User: The target is a transcription regulator from Haloarculaceae: MSADVNFDDVSIVKSSKYREAVVRELAEGPATPSEIAEAVHEEIAHISRALNEMREDDLVELLVSEDRKKGRIYGLTDGGEKVQSYLSDR

The starting nanobody is: EVQLVESGGGLVQPGGSLRLSCAASGFGFDIYAMSWVRQAPGKGLEWVATIAYHNGRTYYVDSVKGRFTISRDNAKKSLYLQMNSLRAEDTAVYYCARNFGARALPGGTPSLGHRGQGTLVTVSS

Modelled complex:
């Protein structure tokens, strides 16, 4: 049971349709900003900003070296997975 | 030139185990996420698992969670997939891939990113 979800994190995600979309898509596995943007039919700039914000909150993580400019694939952290589980159980 | 060479496939009965290996060369292995993808007969590519560029964080498609374990040895530039409790639906050609994510062409045009020639796993009684 994900009883230890951070409710501030839940609020942060729910306050933006882009952050909600990121959580939902990454629940299916790792993806790049362009892959997420294509899947949810949103501008890549909005998705990239959401990813950066969520990375600052430790909800997503970059799966390649930070020195890479291309192929920046992201995944949910444990915290991000707890938020996703909380939201999907509703 | 980027090269990925898969090995370890074979014929196995349901419930059996196999360990796949992937030897990588021609790139900085330790700075990329690495993945296993598979293609069942007559089907498109399916993402199986991804491991972050250093040991620690792993991701799996739901159908293999608890049965498959992805790992890597950056010193040997090698990627592995331990497959336990194999089922008939796991029959596929398995590919080692660099930076291949779950959303890369699900059901669409196959990604031609950096991947090997594949190793066949057949699960049959």
């Amino acid at each position: 049971m994900s009883a230890d979800v951070n409710f501030d994190d839940v609020s942060i995600v729910k306050s933006s349709k882009y952050r909600e979309a990121v959580v939902r898509e990454l629940a299916e596995g790792p993806a790049t900003p362009s892959e997420i943007a294509e899947a949810v039919h949103e501008e890549i700039a909005h998705i990239s900003r959401a990813l950066n914000e969520m990375r600052e909150d430790d909800l997503v993580e970059l799966l390649v070296s930070e020195d890479r400019k291309k192929g920046r694939i992201y995944g949910l952290t444990d915290g991000g997975e707890k938020v996703q589980s909380y939201l999907s159980d509703r | 030139e980027v090269q990925l060479v898969e090995s370890g496939g074979g014929l196995v009965q349901p419930g059996g185990s196999l360990r796949l290996s992937c030897a990588a060369s021609g790139f900085g292995f330790d700075i990329y996420a690495m993945s296993w993808v598979r293609q069942a007969p007559g089907k498109g590519l399916e993402w199986v698992a991804t491991i972050a560029y250093h040991n620690g964080r792993t991701y799996y498609v739901d159908s293999v969670k608890g049965r498959f374990t992805i790992s890597r040895d950056n010193a040997k530039k090698s990627l592995y997939l331990q497959m336990n409790s194999l089922r008939a639906e796991d029959t596929a050609v398995y590919y080692c891939a660099r930076n291949f994510g779950a959303r890369a062409l699900p059901g669409g045009t196959p990604s031609l990113g950096h991947r090997g020639q594949g190793t066949l796993v057949t699960v049959s009684s």

Model: All structures and binding effects described here are predicted, not measured.

User: Numbering each chain sequentially, does N99L undermine what the nanobody already does well?

Model: Yes, it is predicted to undermine binding severely. Asn99 in CDR3 hydrogen-bonds to the backbone of target Gly71. Leucine is similar in size but lacks a polar group for that bond, and the mutant has no reliable binding pose.

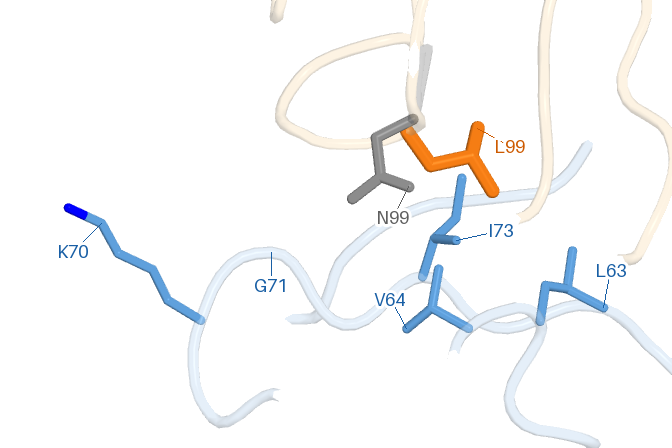
N99L near target Gly71 and Ile73, with the old side chain gray, the new one orange and target residues blue. Here and below, any dashes link polar atoms that lie close in one sampled model; the text goes by what most predictions agree on, which may be fewer bonds.

User: If the parent sequence acquires Y53R/F100W, which way does binding move?

Model: Sharply downward, most likely. Tyr53 in CDR2 lies against target Leu63, Val64 and Ser65 and shares a backbone hydrogen bond with Leu63, while binder Phe100 only grazes target Ile73. The mutant cannot be placed with confidence, and the two effects cannot be separated.

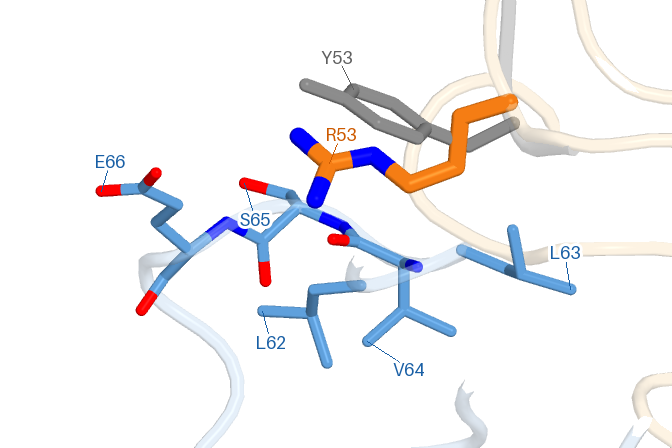
Y53R overlaid on the parent pose, near target Leu63, Val64 and Ser65.

User: Does N99Y disrupt association with the target?

Model: Yes, predicted association is badly disrupted, and no dependable pose emerges. Tyrosine can form hydrogen bonds, but its hydroxyl probably reaches too far to replace the one between binder Asn99 and target Gly71.

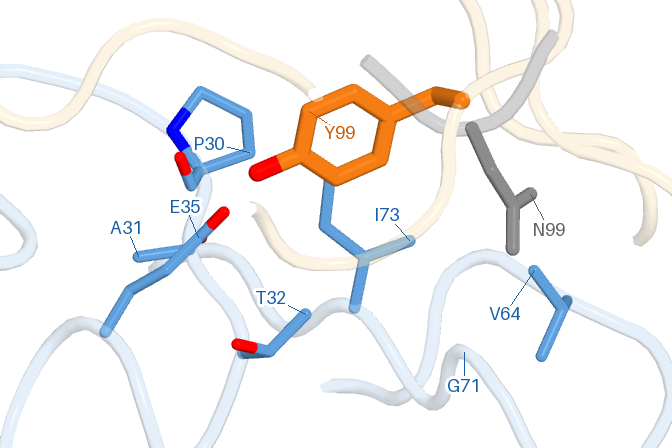
N99Y overlaid on the parent pose, near target Pro30, Gly71 and Ile73.

User: Does Y53R/A104H reduce affinity?

Model: Yes, predicted affinity falls steeply, and the pose becomes uncertain. Binder Ala104 only brushes target Glu35, so losing the binder's well-packed Tyr53 ring is the likelier cause, though neither substitution is isolated.

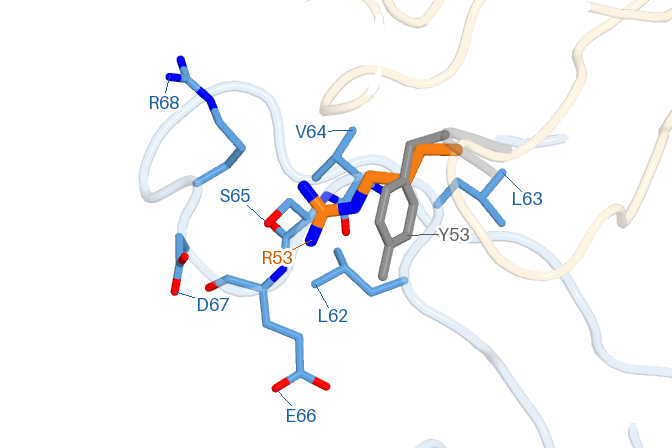
Y53R overlaid on the parent pose, beside target Leu62 through Arg68.

User: Does I31D undermine the parent sequence's binding?

Model: No, it is predicted to build on it, and I31D is carried forward. Like isoleucine, Asp31 in CDR1 rests against target Ser65 and makes a backbone hydrogen bond with it, so the contacts do not explain the gain. A negative charge may suit the surroundings of target Arg68, but no salt bridge is modelled.

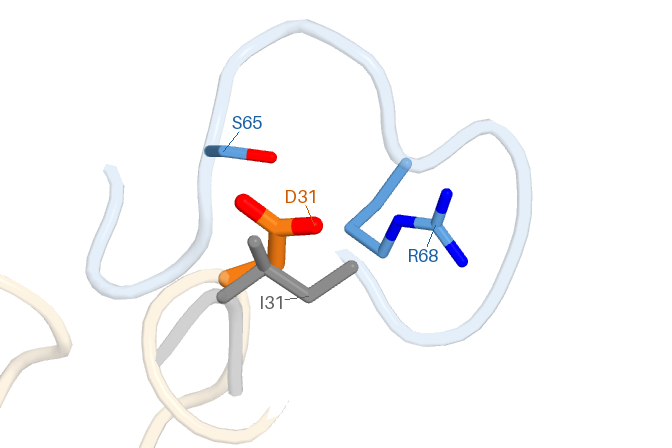
I31D beside target Ser65 and Arg68.

User: Suppose the parent sequence takes on Y53G/P106A. Where does binding go?

Model: Far downward, by prediction. Binder Gly53 keeps the backbone bond to target Leu63 but loses all the ring's packing, and binder His54 now meets Leu63. In CDR3, Ala106 gives up proline's faint contact with target Glu38.

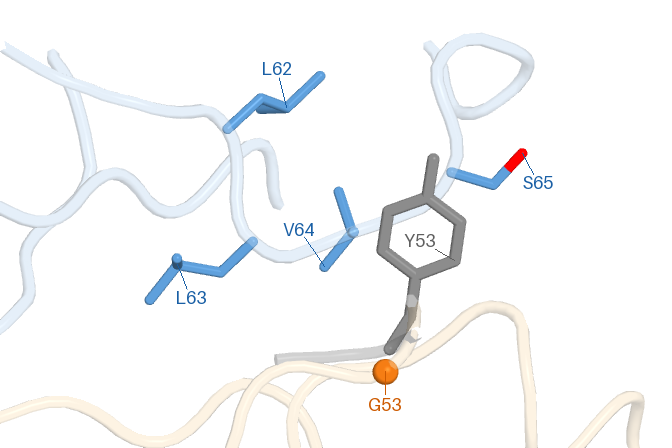
Y53G beside target Leu63, Val64 and Ser65.

User: Does N99G disrupt association?

Model: Yes, the modelled disruption is severe, leaving no trustworthy pose. Glycine adds no bulk, so crowding alone cannot explain the losses at binder position 99. Leucine, tyrosine and glycine all remove the asparagine amide, which suggests that its bond to target Gly71 matters.

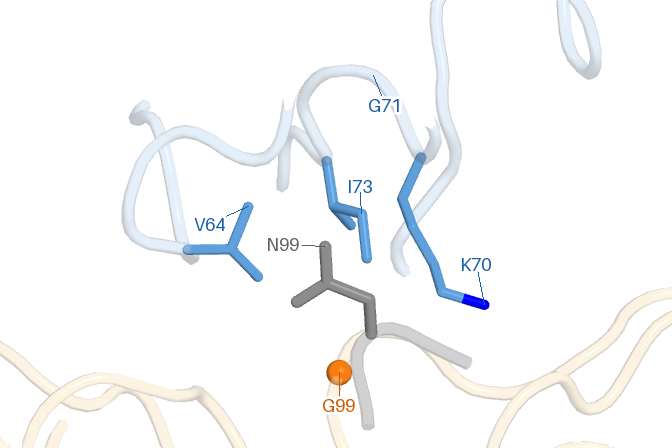
N99G near target Lys70, Gly71 and Ile73.

User: Does Y53G alone lower affinity?

Model: Yes, computed affinity drops greatly. The backbone bond to target Leu63 survives, but packing along Leu63 to Ser65 disappears, the pose shifts, and binder Asn99 loses its bond to target Gly71. The ring appears to help seat the whole nanobody.

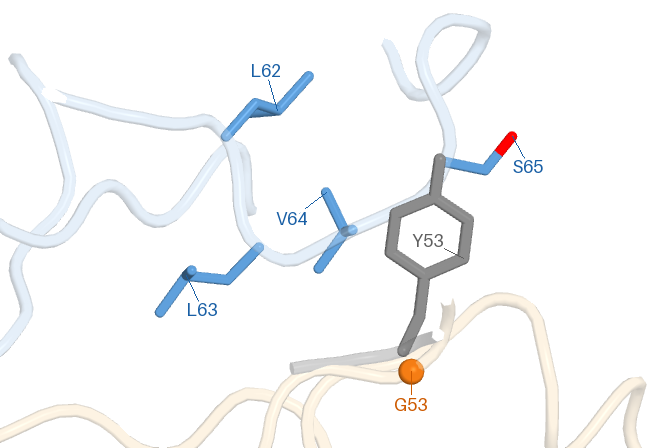
Y53G beside target Leu62 through Ser65.

User: Does A33P undercut what the parent sequence does well?

Model: Yes, heavily, according to the prediction. Ala33 in CDR1 sits against target Leu63, and the mutant has no convincing pose. Proline restricts the backbone and removes its amide hydrogen, which may distort this close fit.

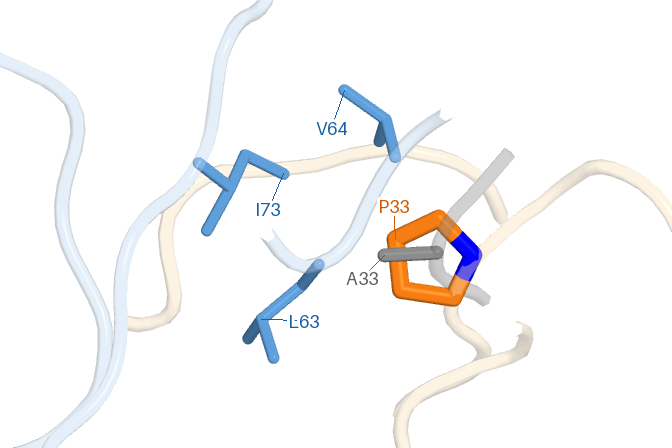
A33P near target Leu63, Val64 and Ile73.

User: With R57Q/G101K added, which direction would binding move?

Model: Steeply downward, most likely, with no reliable pose. Binder Arg57 forms salt bridges with target Glu61, Asp78 and Glu81, which neutral glutamine cannot do. Binder Gly101 skims target Pro30 and Ile73, where lysine may not fit. Either substitution could be responsible.

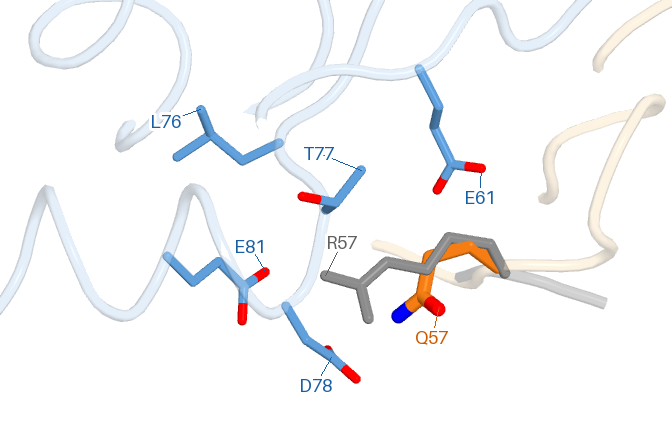
R57Q overlaid on the parent pose, near target Glu61, Asp78 and Glu81.

User: Does R103N disrupt association?

Model: Yes, predicted association weakens, though less drastically. Arg103 in CDR3 makes a salt bridge with target Glu25 and leans on Glu35. Asparagine instead bonds to the Glu25 backbone and touches target Ala31, apparently too little to replace the charge pair.

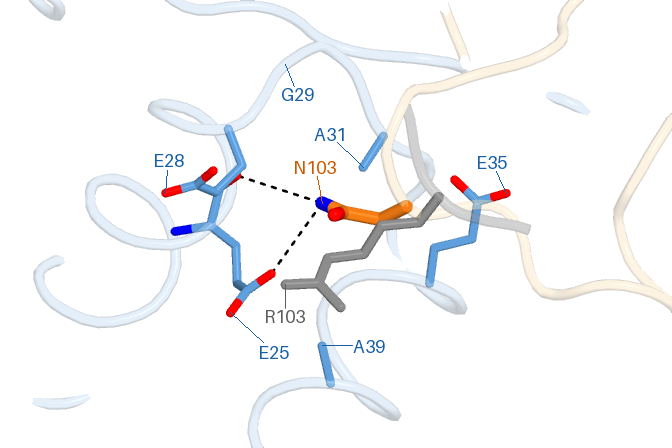
R103N near target Glu25, Ala31 and Glu35.

User: Does F100L/P110D reduce affinity?

Model: No, it raises predicted affinity, and both substitutions join I31D in the parent sequence. Binder Leu100 grazes target Ile73 as phenylalanine does, and binder position 110 has no lasting target contact either way. Binder Leu112 newly rests against target Lys70, so CDR3 may settle differently, but neither substitution can be credited alone.

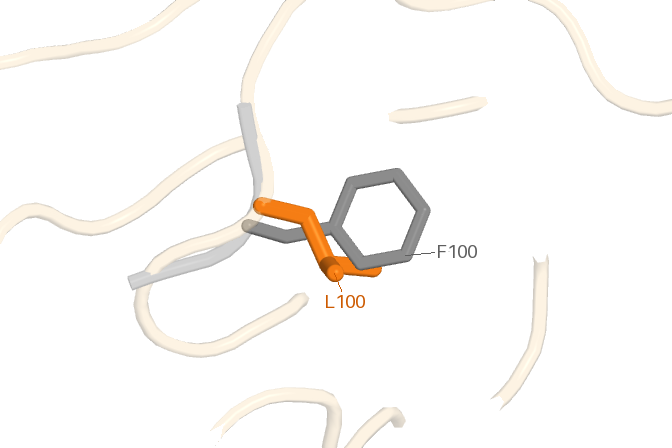
F100L, with no target residue close enough to draw.

User: Does Y53N/N99Y undermine this parent sequence?

Model: Yes, a large loss of binding is expected. Binder Asn53 keeps the backbone bond to target Leu63 and hydrogen-bonds to Ser65, but its packing shrinks to Val64. Binder Tyr99 touches target Gly71 without the hydrogen bond. Elsewhere, binder Ser111 gains a bond to target Glu35, while binder Leu112 leaves target Lys70. N99Y is damaging by itself, so the share due to Y53N is unclear.

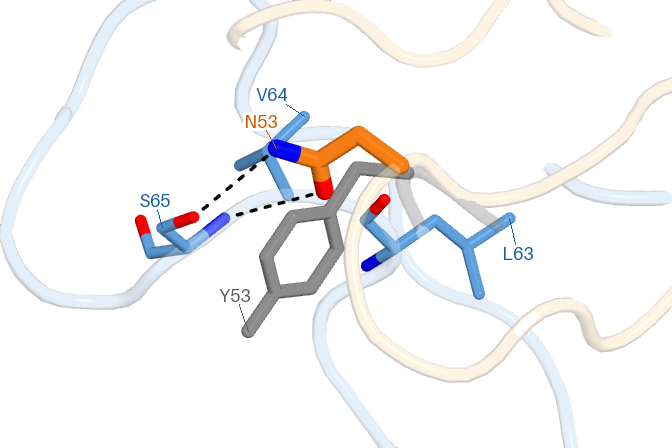
Y53N beside target Leu63, Val64 and Ser65.

User: If the parent sequence acquires Y59T, where does binding head?

Model: Far downward, in the prediction. Tyr59 in CDR2 nestles against target Pro30, Leu63 and Gly75 and hydrogen-bonds to Glu61 and the Leu76 backbone. Threonine seems too short for either role, only just reaching target Pro30 and Glu81. Binder Arg57 also loses its bonds to target Leu76 and Glu81, although binder Trp47 gains contact with target Glu28.

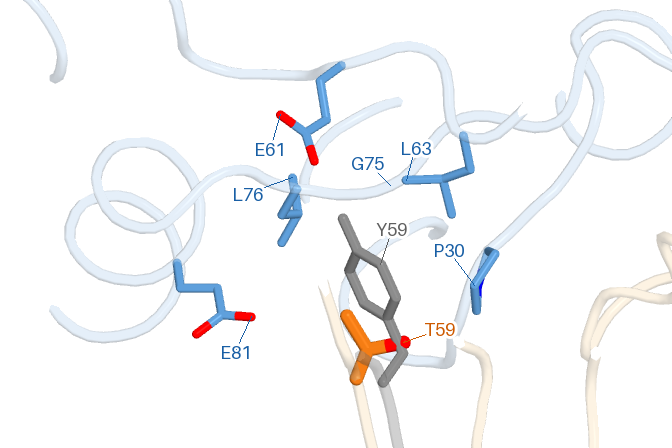
Y59T among target Pro30, Glu61, Leu63 and Leu76.

User: Does A102H disrupt association?

Model: No, it is predicted to promote association, and A102H is kept. Ala102 in CDR3 touches target Gly29 and shares a backbone hydrogen bond with Pro30. Histidine preserves both, adds packing against target Glu28, and hydrogen-bonds to the side chain and backbone of Glu25. Its longer, polar side chain seems to suit this acidic patch, outweighing the lost contact between binder Arg103 and target Glu35.

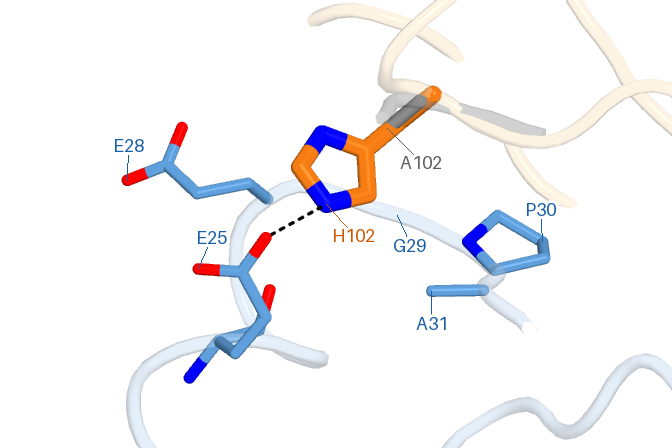
A102H near target Glu25, Glu28, Gly29 and Pro30.

User: Does N55R reduce affinity?

Model: No, predicted affinity stays about the same, and the parent sequence keeps Asn55. That CDR2 residue hydrogen-bonds to target Glu61, whereas arginine finds no stable partner. A new hydrogen bond from binder Asp31 to target Ser65 may offset the loss.

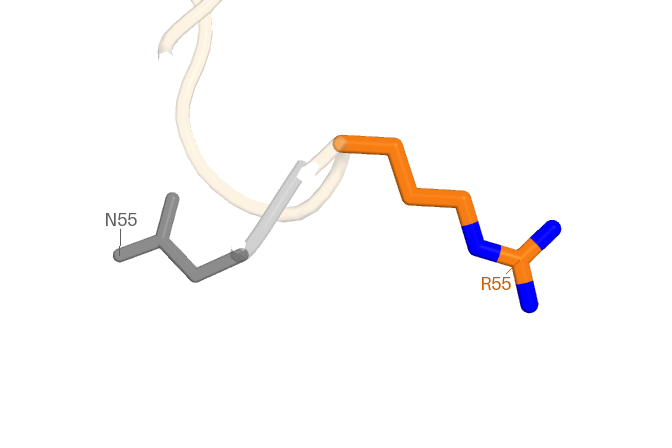
N55R with the parent overlaid on the mutant's pose and no target residue close enough to draw.

User: Which design is best overall?

Model: The I31D/F100L/A102H/P110D mutant, which has a confidently modelled interface and is predicted to bind far better than the start: EVQLVESGGGLVQPGGSLRLSCAASGFGFDDYAMSWVRQAPGKGLEWVATIAYHNGRTYYVDSVKGRFTISRDNAKKSLYLQMNSLRAEDTAVYYCARNLGHRALPGGTDSLGHRGQGTLVTVSS

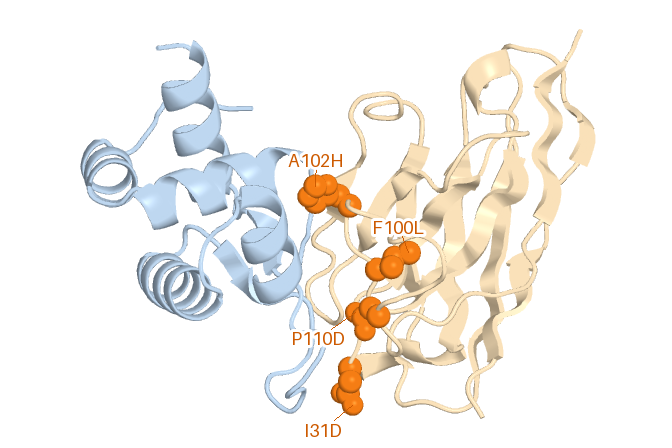
The final complex, with the target pale blue, the binder pale orange and side chains that differ from the start as orange spheres.

User: What does this target want from a binder?

Model: The predictions favor tyrosines at binder positions 53 and 59, packed around target Leu63, with a small alanine at 33 and an asparagine at 99 to bond to target Gly71. The target's acidic patches favor basic or polar partners: binder Arg57 for target Glu61, Asp78 and Glu81, and binder His102 and Arg103 for target Glu25. Binder Asp31 and the Leu100/Asp110 pair are also favored, for less clear reasons.

On the binder, the predictions argue against shrinking either tyrosine, replacing Asn99, putting proline at 33 or neutralizing Arg103. The same probably holds for neutralizing Arg57, though that evidence comes from a double mutant.